The target is a nuclear transport factor 2 family protein from Achromobacter.

Target sequence: MSPKDFAAVEAACIRLSVDFANAVDARDYDRVVQLFTPQGAFNTPTHSLHGAAEIGEFLRNRPVELETRHFCTNFQVELGGEGEASGRFYVVCYKGAGETAGRDVPATPAPIVAEYHDKYIEVVDGWWIAERNVHMVFQP

Starting minibinder sequence: MNAADQYSKEEWLEVLKEVSATIVEILEKLGLDDYDSLLELRRDFVQILQEEGDDPVAALEAFREKYRAVLER

This is the structural model for those sequences.
């Protein structure tokens, strides 16, 4: 495999993670769900979610007034077998809610810092998230 | 109610490959090549999967039927 091919795989895998973060923050949960394989796993410290229905339900249960910003950094992408890759990266997440939601800038506590461990697969239409495991690093 | 449990991980992957190939065919026939169009087709399949009780084979058949006119052109 050439360095050019690796760079393309790396970029595609990073894009999935960035798209996830942006879509969650935009409350576009249908967009989040379709980034995972239909039987994909999304494991958080509090939930083990399997497949589109469970992931979607989890996301749609987020409080309506909750504002989040997920910042994804320090990506490390490794090639696996054919059409397989893995990724590790940090997520810094700021949350705001309560009386300042809406027009005013909400107050926020210290952020959560997590480490995401991902498995990706490529099929002819592109890359999908097969598994995402969230490990808490720091919390307020 | 438990259709998802009837299929192995390998069988799910095989259906995913067929879904993916179908999405590419639809995009080609509609002259579309943008990322958002791709994601809309993925979203559509996921919605159909839910409507078909998480049965991936039934969902693939329904997805192809929905786009039959496109696929046959």
């Amino acid at each position: 495999m050439s360095p050019k091919d690796f760079a393309a795989v790396e970029a595609a895998c990073i894009r999935l993670s960035v798209d996830f973060a942006n879509a969650v923050d935009a409350r576009d949960y249908d967009r989040v769900v379709q980034l995972f394989t239909p039987q994909g796993a999304f494991n958080t410290p509090t939930h083990s979610l399997h497949g589109a229905a469970e992931i979607g339900e989890f996301l749609r249960n987020r409080p309506v007034e909750l504002e989040t910003r997920h910042f994804c950094t320090n990506f490390q992408v490794e090639l696996g077998g054919e059409g397989e890759a893995s990724g590790r990266f940090y997520v810094v997440c700021y949350k705001g809610a309560g009386e300042t939601a809406g027009r005013d800038v909400p107050a926020t506590p210290a952020p959560i810092v997590a480490e995401y461990h991902d498995k990706y697969i490529e099929v002819v239409d592109g890359w999908w998230i097969a598994e995402r495991n969230v490990h808490m690093v720091f919390q307020p | 109610m438990n259709a998802a449990d009837q299929y192995s991980k390998e069988e799910w992957l095989e259906v995913l490959k067929e879904v993916s190939a179908t999405i590419v065919e639809i995009l080609e026939k509609l002259g579309l090549d943008d990322y958002d169009s791709l994601l809309e087709l993925r979203r559509d399949f996921v919605q159909i999967l839910q409507e078909e009780g998480d049965d991936p084979v039934a969902a693939l058949e329904a997805f192809r039927e929905k786009y039959r006119a496109v696929l046959e052109r």

All the structures and binding effects we discuss are computed predictions, not measurements.

## Step 1: R42->N and V46->W

Predicted binding by the R42->N, V46->W variant falls far behind that of our baseline, the starting design. In the baseline, R42 on the binder's second helix forms a salt bridge with target D125, hydrogen-bonds to the backbone of W127 and rests against Q34 and W128. Binder V46 only grazes target V33, Q34 and A52.

The variant yields no reliable bound structure. Asparagine lacks arginine's reach and charge, and tryptophan may be too bulky, but we cannot separate these effects.

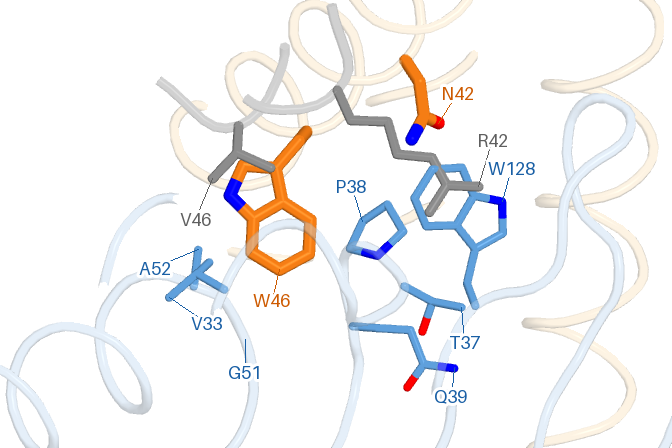
R42->N and V46->W near target V33, P38, A52 and W128, with old side chains gray, new ones orange and target residues blue. These views use one predicted model apiece and draw its polar contacts as dashes; the description keeps to bonds found in a majority of the models.

## Step 2: L38->K

The binder bearing L38->K is predicted to stick better than the baseline. Leucine, on the second helix, simply lies against target D125. Lysine keeps that contact and adds a hydrogen bond to the D125 backbone. A flexible, positive side chain plausibly suits this acidic loop better than a greasy one. We carry K38 forward.

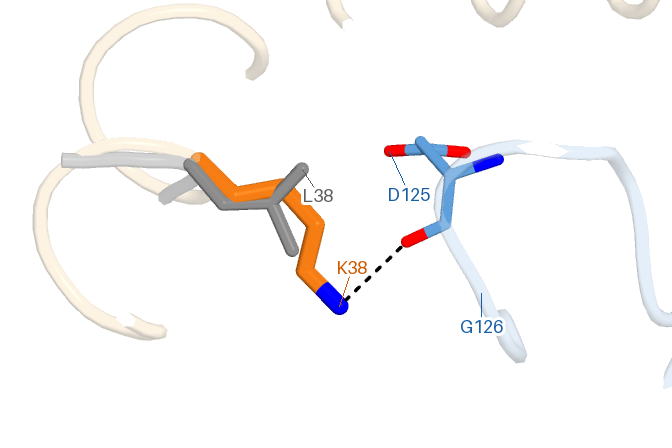
L38->K beside target D125 and G126.

## Step 3: L49->K

In this binder, L49->K reduces predicted binding. Lysine, further along the second helix, presses on target P38, which leucine only brushes. Binder R43 and V46 gain contacts too, but binder L16 loses target T37 and P38. That loss, or placing a charge against proline, may outweigh the gains. We keep L49.

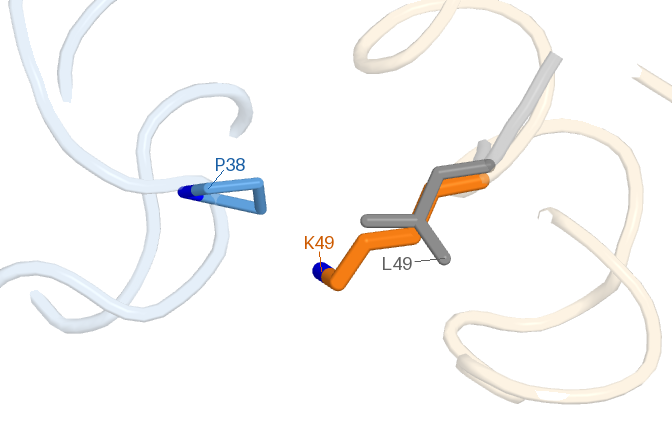
L49->K beside target P38.

## Step 4: A21->I

Computed binding by the A21->I variant resembles that of the baseline. On the first helix, the larger side chain turns a glancing touch with target V124 into real packing. Extra hydrophobic contact here apparently adds little, and A21 stays.

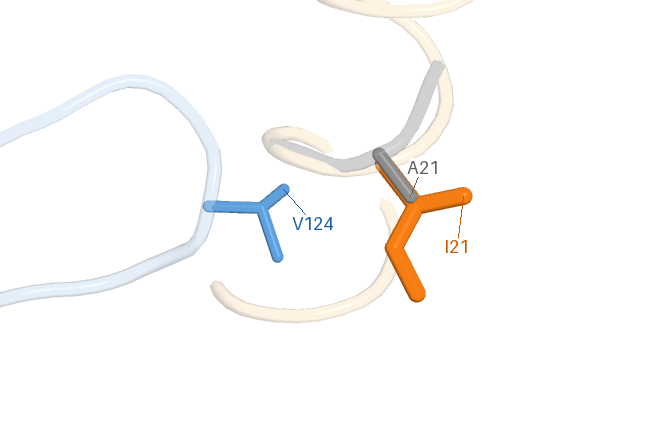
A21->I beside target V124.

## Step 5: R42->S

With R42->S, the binder is expected to stick far worse than the baseline, and the model finds no convincing way to dock it. Serine is too short to replace arginine's links to target D125, W127 and W128. This time the mutation stands alone, so we can infer that R42 is an anchor, and we retain it.

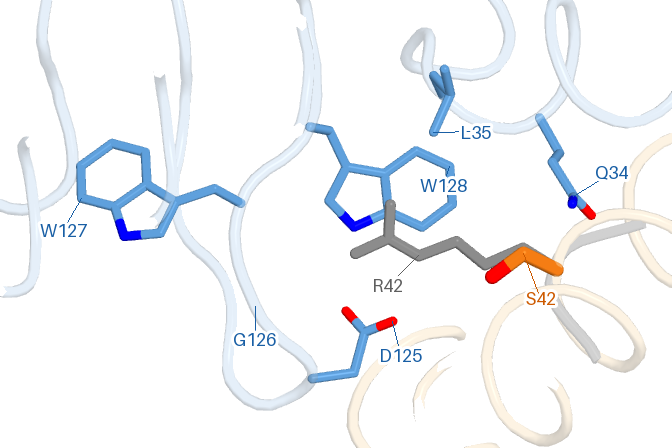
R42->S, laid onto the earlier design's pose, near target Q34, D125, W127 and W128.

## Step 6: L16->I and D36->N

Together, L16->I and D36->N weaken predicted binding. Binder L16, on the first helix, nestles among target T37, P38, I121, V123 and W128. Isoleucine, which branches closer to the backbone, loses I121 and W128. On the second helix, neutral asparagine reduces D36's salt bridge with target R31 to a hydrogen bond. Either change could be costly, and we take neither.

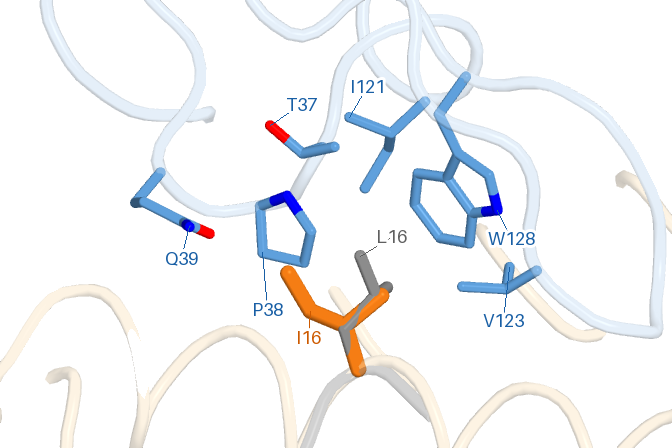
L16->I among target T37, P38, I121, V123 and W128.

## Step 7: R43->G

Modelled binding by the R43->G variant surpasses that of the baseline. That may surprise you, since this second-helix arginine has a salt bridge with target D30 and a backbone hydrogen bond to Q34, while glycine merely skims Q34.

But look at the rest of the helix. Binder Y35 now packs against target D19, L39 meets target R31, and R42 hydrogen-bonds to the backbone of target Q34. Removing a large side chain may let the helix settle better. G43 joins the baseline.

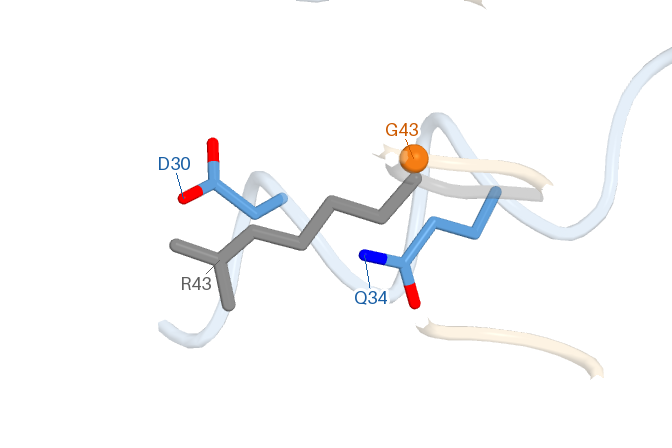
R43->G near target D30 and Q34.

## Step 8: A4->S

The binder bearing A4->S is predicted to hold on about as well as the baseline. Both residues, in the binder's N-terminal loop, make only faint contact with target Q39. The added hydroxyl seems to find no useful partner, so we keep A4.

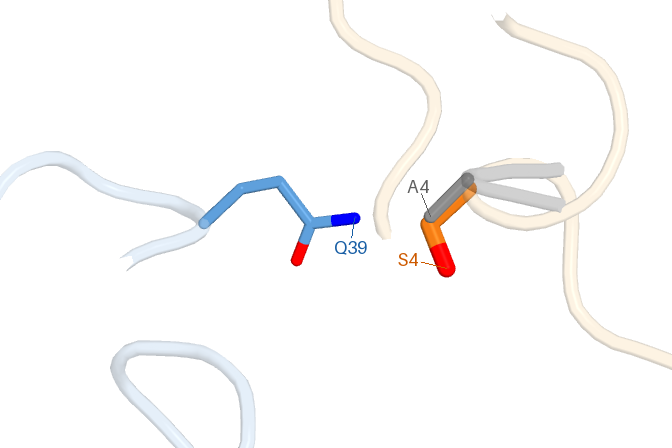
A4->S near target Q39.

## Step 9: W12->F and L16->Q

In this binder, W12->F with L16->Q sharply reduces predicted binding. On the first helix, phenylalanine preserves tryptophan's contact with target Q39. Glutamine touches target T37 and P38 but gives up leucine's hydrophobic partners I121, V123 and W128. Binder L39 and V46 lose contacts as well. A polar group on that greasy patch is the likelier cause, though it is not tested alone. The baseline stands.

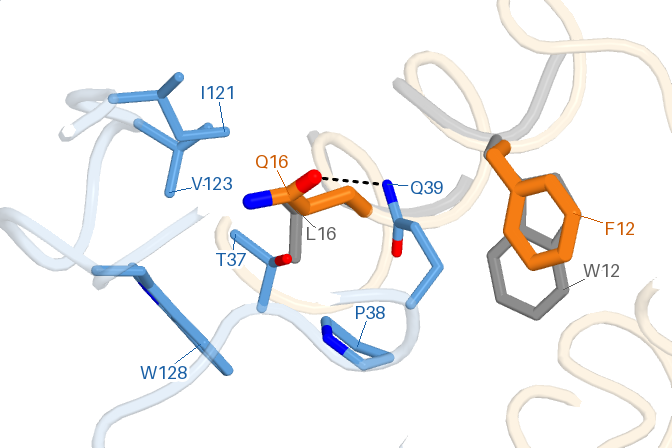
W12->F and L16->Q near target T37, Q39, I121, V123 and W128.

## Step 10: R73->Q

Predicted binding by the R73->Q variant is close to that of the baseline. Neither side chain at the binder's C-terminus makes lasting contact with the target, which probably explains why the charge matters so little. R73 remains.

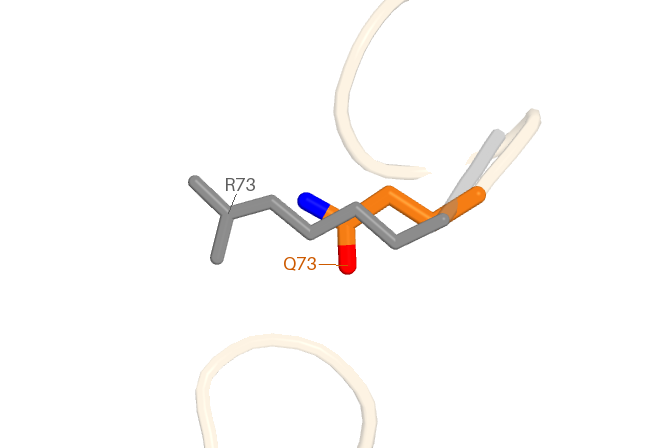
R73->Q, with no target residue close enough to be drawn.

## Step 11: S20->A and F45->L

Carrying S20->A and F45->L, the binder is expected to stick much less well than the baseline. S20, on the first helix, hydrogen-bonds to target D125 and to the backbone of V124 and D125. Alanine still fits there but has no hydroxyl, and those bonds vanish. On the second helix, leucine loses phenylalanine's contact with target P38. Both losses could matter, and we drop the pair.

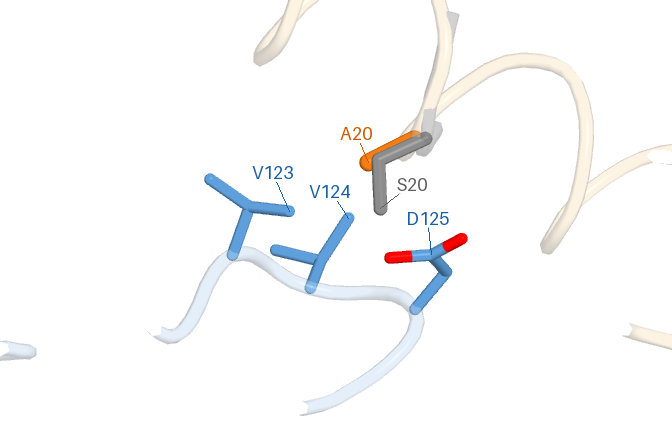
S20->A beside target V123, V124 and D125.

## Step 12: Y35->K and R42->I

The combination of Y35->K and R42->I greatly reduces predicted binding, leaving no trustworthy complex. In the baseline, Y35 on the second helix lies against target R15 and D19 and hydrogen-bonds to D19. Isoleucine at 42 cannot supply arginine's salt bridge or side-chain hydrogen bonds. Given step 5, losing R42 could be enough, so we learn little about lysine at 35. We keep neither.

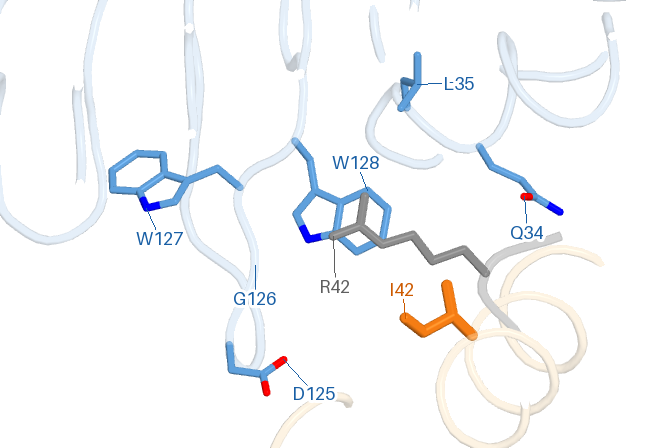
R42->I near target Q34, D125, W127 and W128.

## Step 13: Y35->R and F45->Y

Computed binding by the Y35->R, F45->Y variant exceeds that of the baseline. Arginine replaces tyrosine's hydrogen bond to target D19 with a salt bridge, although it sits close to the like charge of target R15. Tyrosine at 45 keeps an aromatic ring on target P38. Binder R42 and V46 also gain packing, against target Q34 and A53 respectively. The salt bridge is an attractive explanation, but neither mutation is tested alone. Both enter the baseline.

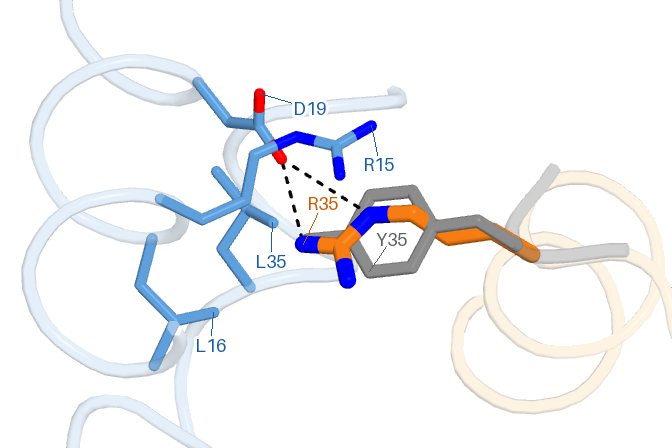
Y35->R near target R15, L16, D19 and L35.

## Step 14: L13->A and L16->F

The binder bearing L13->A and L16->F is predicted to stick far worse than the baseline. On the first helix, alanine loses leucine's light touch on target Q39 and I121. Phenylalanine actually reaches more of the target, adding P38 and I121. However, binder R42 loses its packing on target Q34, and V46 loses target V33 and A52. The ring may wedge the second helix away, though L13->A could also contribute. Both leucines stay.

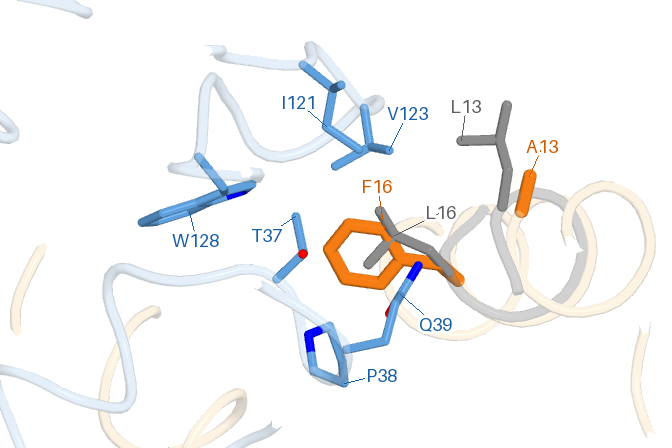
L13->A and L16->F near target T37, P38, Q39, I121, V123 and W128.

## Step 15: V24->A and K38->R

In this binder, V24->A with K38->R lowers predicted binding. Valine, on the first helix, covers target V124 and D125, whereas alanine hardly reaches V124. Arginine at 38 reproduces lysine's contacts with target D125. The contacts therefore point toward the lost valine packing, without proving it responsible. We keep V24 and K38.

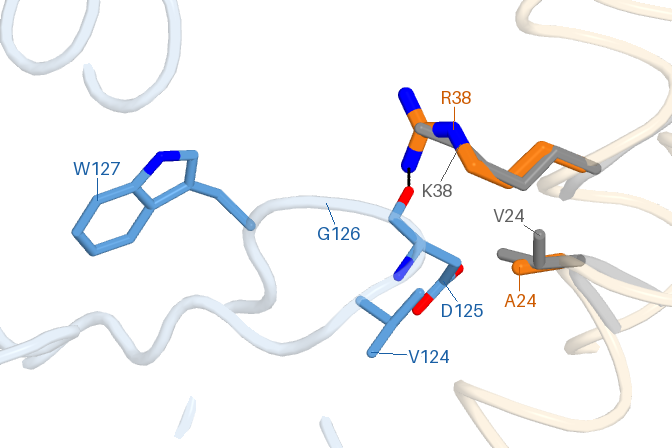
V24->A and K38->R along target V124, D125, G126 and W127.

## Step 16: Q50->I

Modelled binding by the Q50->I variant roughly matches that of the baseline. Either side chain, on the second helix, rests against target A53, although with isoleucine binder V46 loses its own contact there. A greasier residue brings no evident benefit, and Q50 stays.

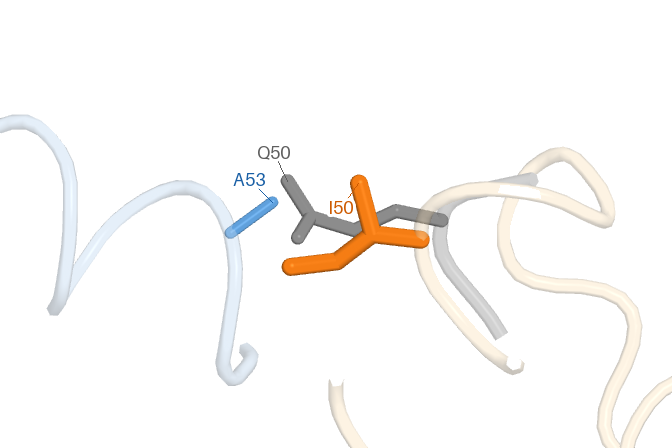
Q50->I beside target A53.

## What this target wants

The best design is the baseline from step 13. It carries Y35->R, L38->K, R43->G and F45->Y, and is predicted to bind far better than the start, with a confidently modelled interface.

Final sequence: MNAADQYSKEEWLEVLKEVSATIVEILEKLGLDDRDSKLELRGDYVQILQEEGDDPVAALEAFREKYRAVLER

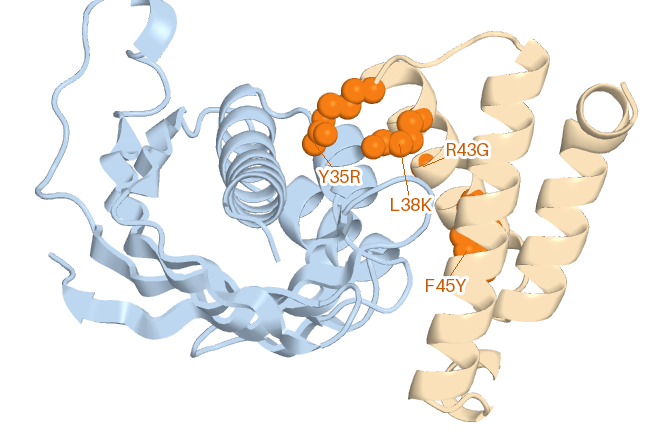
The final complex, with the target pale blue, the binder pale orange and side chains that differ from the start as orange spheres.

The predictions favor surrounding the target's D125 loop with polar partners. Binder R42 has the strongest support, joined by lysine at 38 and, less certainly, the small hydroxyl side chain of S20, with V24 packing alongside. They also favor leucine at binder position 16, against target V123 and W128, although every replacement there comes with a second mutation.

Along the second helix, the favored design pairs R35 with target D19 and D36 with target R31, sets an aromatic ring at 45 against target P38, and has glycine at 43. Binder W12, L39 and V46 supply further packing.

The predictions argue against replacing R42 with shorter, neutral residues, putting lysine at 49, or making position 16 polar, beta-branched or bulkier. Extra hydrophobicity at 21 or 50 offers little, as do the mutations tried at the ends of the chain. Throughout, a new contact is best judged by what happens to the rest of the interface.